Interface chemistry of a minibinder against the DOCK8 C2 domain

The site on the C2 domain of human dedicator of cytokinesis protein 8 (DOCK8) poses a mixed chemical problem. Aromatic and aliphatic side chains lie among polar and charged ones, mostly in loops, so a binder must cover nonpolar surface while accommodating groups that favor water. The starting design is a helical minibinder of 91 residues. All structures and binding effects described here are computed, not measured.

Target sequence: RNLLYVYPQRLNFVNKLASARNITIKIQFMCGEDASNAMPVIFGKSSGPEFLQEVYTAVTYHNKSPDFYEEVKIKLPAKLTVNHHLLFTFYHISCQQKQGASVETLLGYSWLPILLNERLQTGSYCLPVALEKLPPNYSMHSAEKVPLQNPPIKWAEGHKGVFNIEVQAV

Starting binder sequence: SKAEAEIEYAEKFLKYSKLMIKGYERAKYKSKEEAKDVRDNLKKFVNNFDEWFDEKKDLLPPDLVRRAEARIEEVARRAAARIEEVEEALQ

Computed backbone of the complex, before any changes:
């Protein structure tokens, strides 16, 4: 398999985000858990670099359960390892900020290991979203089944799946 | 510094304004109320971008000012086309 297609589909924050209306998702293909570990393997547009370390979805408009109509094409490394995973970072975007205020506000994270139990992770997923900084070694486990941490991960919607994606390998 | 903060804000604003206009172009609506909401918020977005730039342009480096002017013209043109499209659906 040489290519991975990632389709962020829908984010469904039910409780606290009634006013969070303009959401973008940063999408990275990681090998390791540090920010510097985003691999330059995402295909870019014809008018820019061939490969990118990250892409952002279009900012969704005024919708607390936004649909994302994106296709992200990724060149798979020749050897996949347990360190490879997709990382999704959710931001609220506000362009009404005055004077020195941040345009982006971090909402949370979700992730999908590429290899889990020696199997390539493809198909449809409904992932939970973590609200705070991810613990060390989060990427060794699926977001649904990550071991209990101390302190526990704070989840949007009590660890319930809220982020729908589809992943296809070609 | 305060100037560095304004430059950082401007760079993020330019990045996200491109993603914002793309989002407004893709926005769906199932009713006239939703269509009016898309139109009205798109108008607000363009006005806020213009107002921010008018307020801040003298604090920004010339190259950034030129990039922001180009982006505002692009966003305004795309927004006008989208607003016209939405208003036809409201008739």

The binder meets the target mainly through helices 1 and 2. Each variant is built on and compared with the parent, the best design up to that point. All mutations are in the binder.

The first variant is E6Y+A10V+K22E+K32L. In helix 1, Glu6 grazes target Gln99, and Lys22 rests on target Ala58 near the like-charged Lys45. Binder Ala10 and Lys32 make no steady contact. The modelled interaction gets stronger, and this variant becomes the parent. The pose shifts, Glu22 only brushes target Ala58, and the other new residues lack steady contacts. Relief of charge repulsion is a plausible cause, though no mutation is isolated.

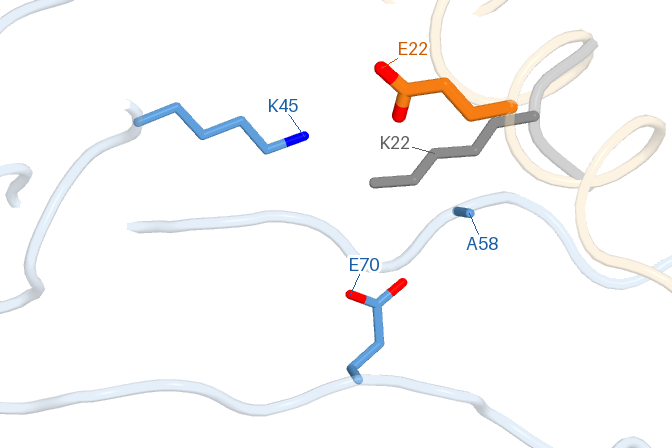
K22E is shown with target Lys45, Ala58 and Glu70, with the old side chain gray, the new one orange and target residues blue. Dashes in these pictures mark polar contacts in a single prediction; only those that persist from model to model count as bonds in the text.

Y16S+M20Y+R26P+K44I alters both interface helices. Binder Tyr16 lies against target Ile93, Val103 and Glu104, Met20 against target Val59 and Tyr61, and Arg26 pairs with target Glu70. Lys44 skims target Cys95 and Gln96. The modelled interaction becomes far weaker, and no reliable pose emerges. Loss of the aromatic ring at position 16 and a proline within helix 1 are both likely liabilities.

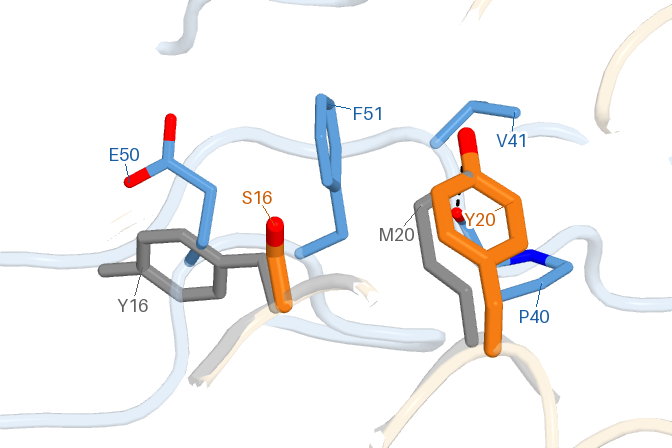
M20Y and Y16S appear with target Pro40, Val41, Glu50 and Phe51, with the old binder laid onto the new pose.

Y16S+K44F+F45H changes Tyr16 and Lys44 again, together with helix 2 residue Phe45, which covers target Cys95 and Val103. The result is a far weaker modelled interaction with no dependable placement. Serine is probably too small to fill the space tyrosine leaves, and histidine may be too polar for the adjoining patch.

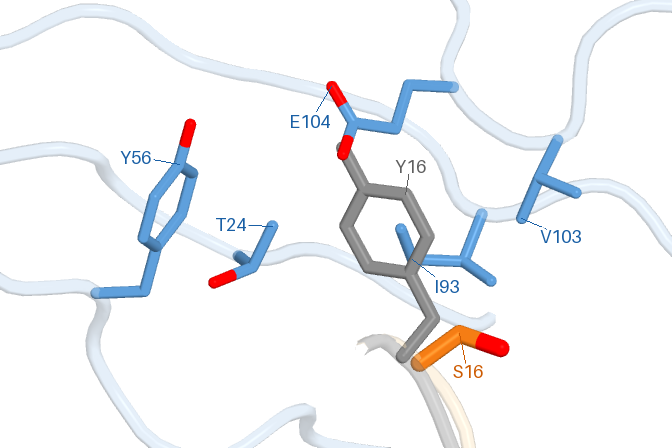
Y16S is shown with target Tyr56, Ile93, Val103 and Glu104.

Y9I+Y16K+L19I+M20I stays within helix 1. Besides Tyr16 and Met20, it replaces Tyr9, which meets target Gln99 and Gly100, and Leu19, which contacts target Tyr56 and Ala58 and shares a backbone hydrogen bond with target Val59. The modelled interaction weakens greatly, leaving the pose uncertain. Every variant lacking Tyr16 behaves this way, suggesting that it is an anchor, although it never changes alone.

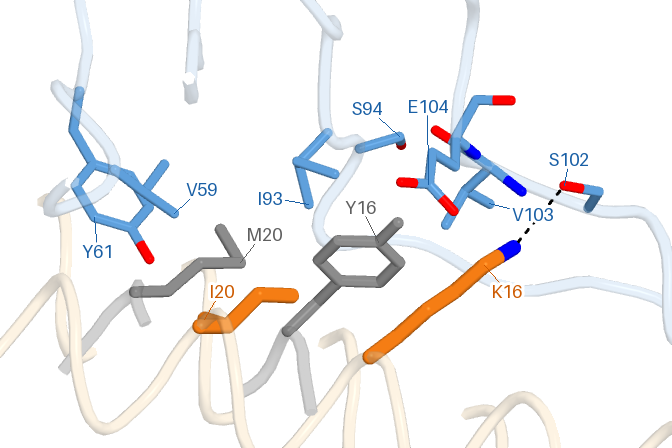
Y16K and M20I are shown with target Val59, Tyr61, Ile93, Val103 and Glu104.

In M20Q+G23Y+W52Q, Met20 changes alongside Gly23, which lightly contacts target Ala58, Val59 and Tyr61, and helix 2 residue Trp52, which leans on target Gln99. The modelled interaction is about unchanged, and the parent stays. In a shifted pose, Tyr23 reaches target Val59 through Tyr61 and Tyr69, Gln20 retains target Val59, and Gln52 hydrogen bonds to the target Gln97 backbone. Lost hydrogen bonds from binder Asn48 may offset these gains.

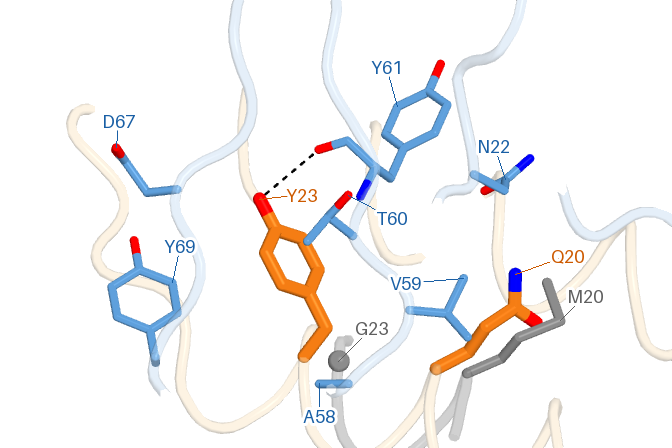
G23Y and M20Q appear with target Val59, Thr60, Tyr61 and Tyr69.

M20Y+K44L+E51L replaces Met20, Lys44 and helix 2 residue Glu51, a hydrogen bond partner of target Gln99. The modelled interaction gets weaker. Tyr20 engages target Asn22 and Val59, and Leu44 meets target Cys95, but leucine cannot keep the bond made by Glu51. Binder Tyr16 and Phe45 also lose target Val103, which may outweigh the added contacts.

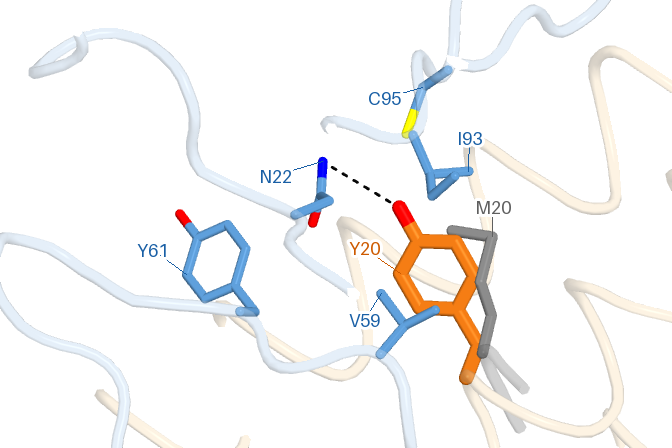
M20Y is shown with target Asn22, Val59 and Tyr61.

Y9T+K15M+F45I changes the aromatic residues Tyr9 and Phe45, along with helix 1 residue Lys15, which hydrogen bonds to target Tyr56. A weaker modelled interaction results. The pose shifts, with Thr9 against target Gly100 and Ala101. Met15 still touches target Tyr56 without the hydrogen bond, and Ile45 keeps target Cys95 but not Val103. Either loss could contribute.

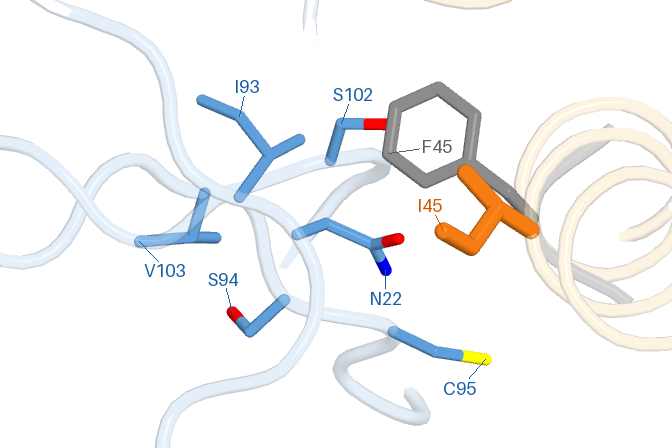
F45I appears with target Ile93, Cys95 and Val103.

M20W+G23V+L42V enlarges Met20 and Gly23, both beside target Val59 and Tyr61, and shortens helix 2 residue Leu42, which grazes that tyrosine. The modelled interaction holds roughly steady, and the parent is kept. The binder shifts, bringing Trp20 and Val23 against target Ala58 and Phe68, while Val42 has no steady partner. Trp20 also hydrogen bonds to target Thr24, but contacts lost by binder Tyr16 and Leu19 may cancel the benefit.

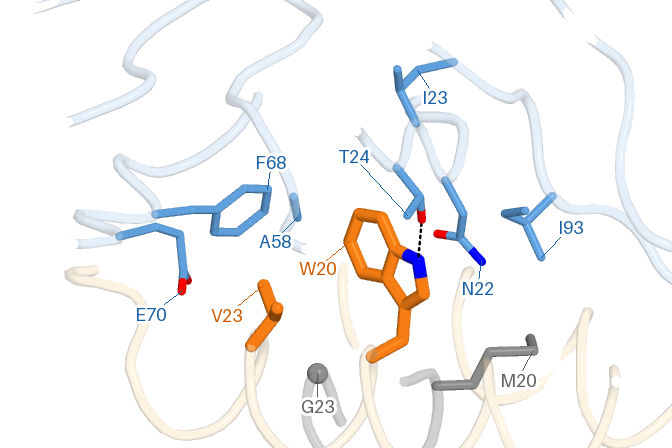
M20W and G23V are shown with target Asn22, Thr24, Ala58 and Phe68.

L19W+M20W+F45V replaces the nonpolar residues facing target Ala58, Val59 and Cys95, respectively. The modelled interaction is much weaker, and the binder adopts a different pose. Trp19 lies along target Glu54 through Tyr56 without the backbone bond to Val59, Trp20 reaches target Ile93 and Val103, and Val45 makes only glancing contacts. Adjacent tryptophans may be too bulky for the original arrangement.

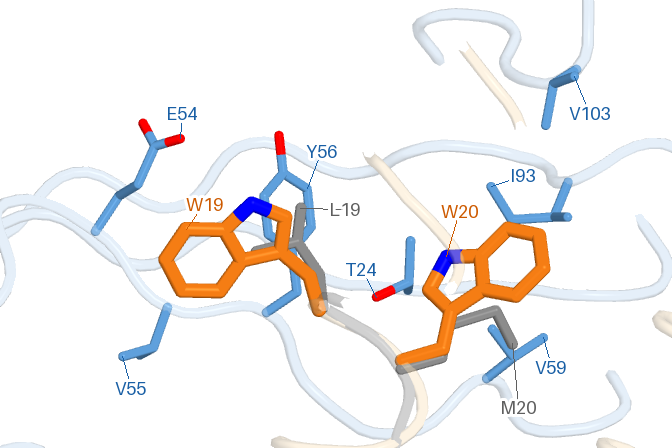
M20W and L19W appear with target Tyr56, Val59 and Ile93, with the old binder laid onto the new pose.

K12Q+M20W+I21Y+F45L revisits Met20 and Phase-adjacent Phe45 and changes two further helix 1 residues: Lys12, which forms a salt bridge with target Glu104, and Ile21, which brushes target Tyr61. The modelled interaction weakens. In a shifted pose, Gln12 hydrogen bonds to target Gln97 and Ala101, Trp20 and Leu45 both meet target Cys95, and Tyr21 has no steady contact. These contacts may not repay the lost salt bridge.

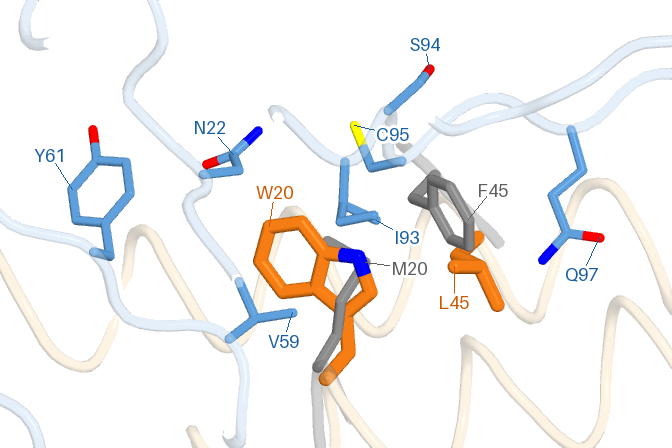
M20W and F45L are shown with target Val59, Ile93, Cys95 and Gln97.

K15Y+Y24W+N41Y replaces Lys15, the partner of target Tyr56, along with Tyr24 and Asn41, which lightly touch target Tyr61 and Cys95, respectively. The modelled interaction gets far weaker. Yet Tyr15 retains target Tyr56, Trp24 skims target Val59, and Tyr41 hydrogen bonds to target Asn22, Ile93 and Cys95. Tyr41 may displace binder Phe45, which loses target Cys95, but the contacts do not explain so large a decline.

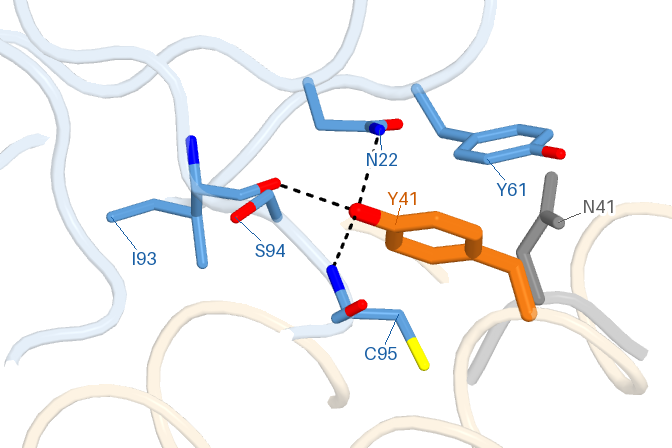
N41Y appears with target Asn22, Tyr61, Ile93 and Cys95.

K18E+L59E+A80E places glutamates in helix 1, a loop and helix 3, where the old residues make no steady target contact. The modelled interaction gets slightly stronger, and all three mutations carry forward. Of the new residues only Glu18 approaches the target, grazing its Lys45, while binder Lys44 gains contact with target Gln96. A better charge match near target Lys45 could account for the small gain.

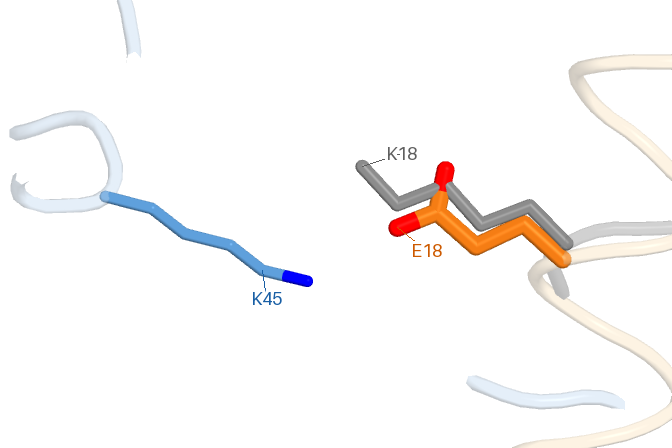
K18E is shown with target Lys45.

Y24F+V38Y+W52F changes Tyr24 and helix 2 residue Val38, which respectively brush and rest against target Tyr61, and Trp52, beside target Gln99. A slightly stronger modelled interaction makes this variant the parent. Tyr38 keeps target Tyr61 and adds a hydrogen bond to the target Val59 backbone, Phe52 retains target Gln99, and Phe24 has no steady contact. Binder Asp37 also gains a salt bridge with target Arg21. The new polar links plausibly help, although binder Met20 loses a hydrogen bond.

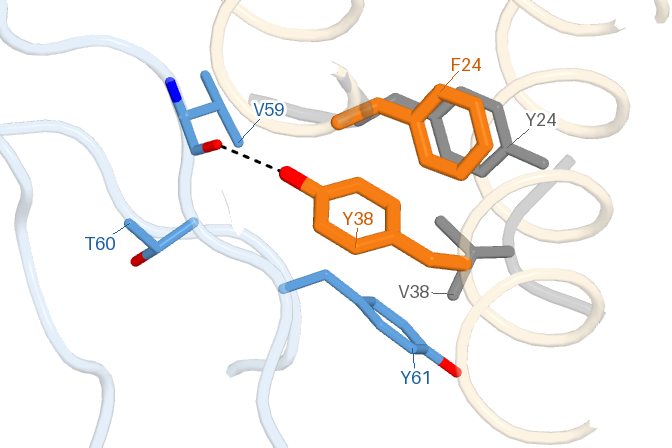
V38Y and Y24F appear with target Val59, Thr60 and Tyr61.

G23K+D37Q+Y38S+N48W replaces Gly23 near target Val59, Asp37 and Tyr38 against target Tyr61, and helix 2 residue Asn48, which lies along target Cys95 through Gln97 and bonds to the Gln97 backbone. The modelled interaction becomes weaker. Lys23 reaches the target Asp67 backbone, but Gln37 and Ser38 only skim target Tyr61, and Trp48 loses target Gln97. The missing salt bridge and hydrogen bonds probably contribute.

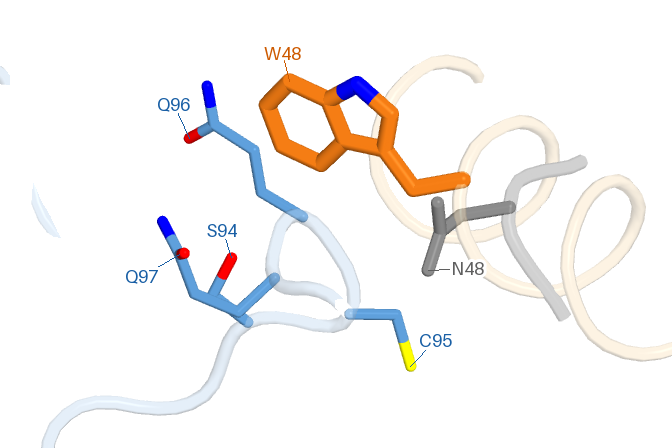
N48W is shown with target Ser94, Cys95, Gln96 and Gln97.

K12F+D37H+K44R changes Lys12 and Asp37, which pair with target Glu104 and Arg21, and Lys44, now against target Cys95. The modelled interaction weakens sharply. The binder sits differently, with Phe12 on target Tyr7, Glu166 and Gln168, while His37 and Arg44 make only marginal contacts. The two salt bridges may help hold the helices in register.

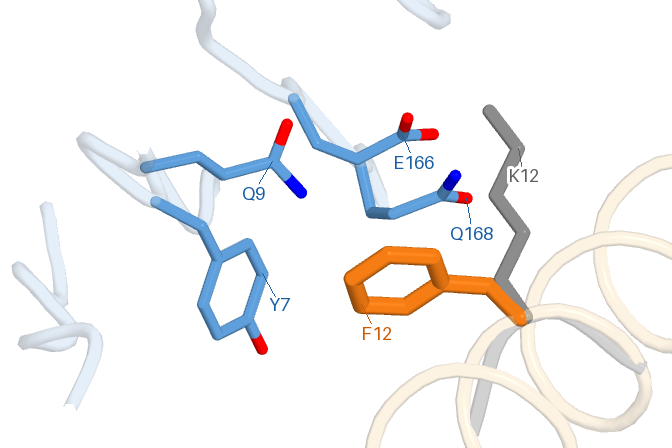
K12F appears with target Tyr7, Glu166 and Gln168, with the old binder laid onto the new pose.

L19Y+G23K+Y38I+N48T replaces Gly23 and three residues that hydrogen bond to the target backbone: Leu19 and Tyr38 at target Val59, and Asn48 at target Gln97. The modelled interaction is far weaker, with no trustworthy pose. Crowding at position 19 would fit the earlier tryptophan variant, but the other mutations may share the cost.

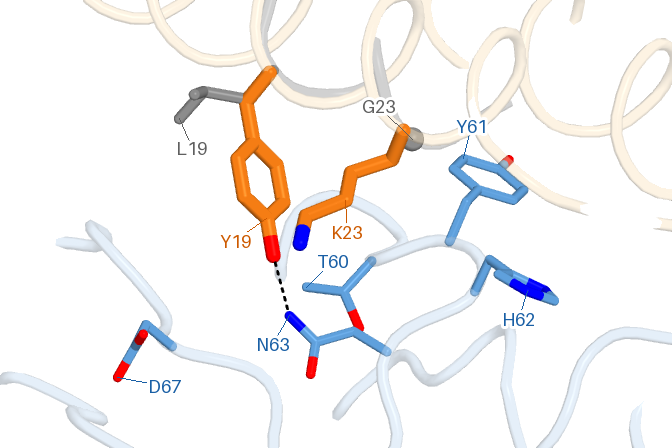
L19Y and G23K appear with target Thr60, Tyr61 and Asp67, with the old binder laid onto the new pose.

The best design overall combines E6Y+A10V+K22E+K32L, K18E+L59E+A80E and Y24F+V38Y+W52F. Its modelled interaction is far stronger than that of the starting design, and its interface is predicted with confidence.

Final binder sequence: SKAEAYIEYVEKFLKYSELMIEGFERAKYKSLEEAKDYRDNLKKFVNNFDEFFDEKKDELPPDLVRRAEARIEEVARRAEARIEEVEEALQ

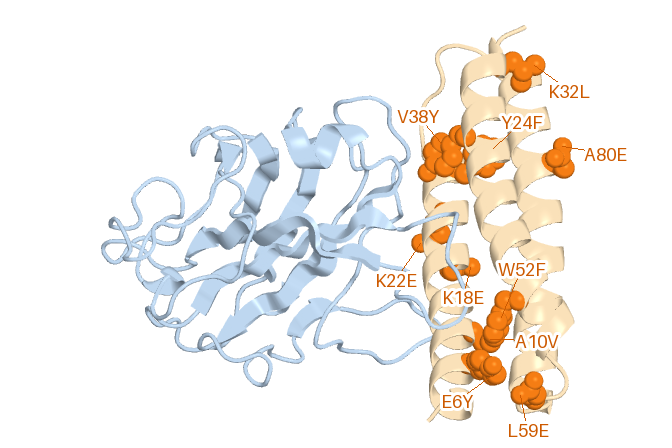
The final complex shows the target in pale blue, the binder in pale orange and side chains that differ from the start as orange spheres.

Because mutations always come in groups, preferences at single positions remain inferences. The predictions favor a nonpolar center, with binder Tyr16 and Phe45 covering target Ile93 and Val103, and a moderately sized Leu19 against target Tyr56 and Ala58. Around it they favor complementary charges: binder Lys12, Glu22, Arg26 and Asp37 pair with target Glu104, Lys45, Glu70 and Arg21, respectively. They also favor side chains that combine packing with hydrogen bonding, as binder Lys15, Tyr38 and Asn48 do at target Tyr56, the Val59 to Tyr61 loop and Gln97.

The predictions disfavor losing the aromatic rings at binder positions 16 and 45, enlarging position 19, placing positive charge near target Lys45 and removing the salt bridges. Binder positions 20 and 23 tolerate larger residues in some combinations, but their extra contacts bring no predicted gain.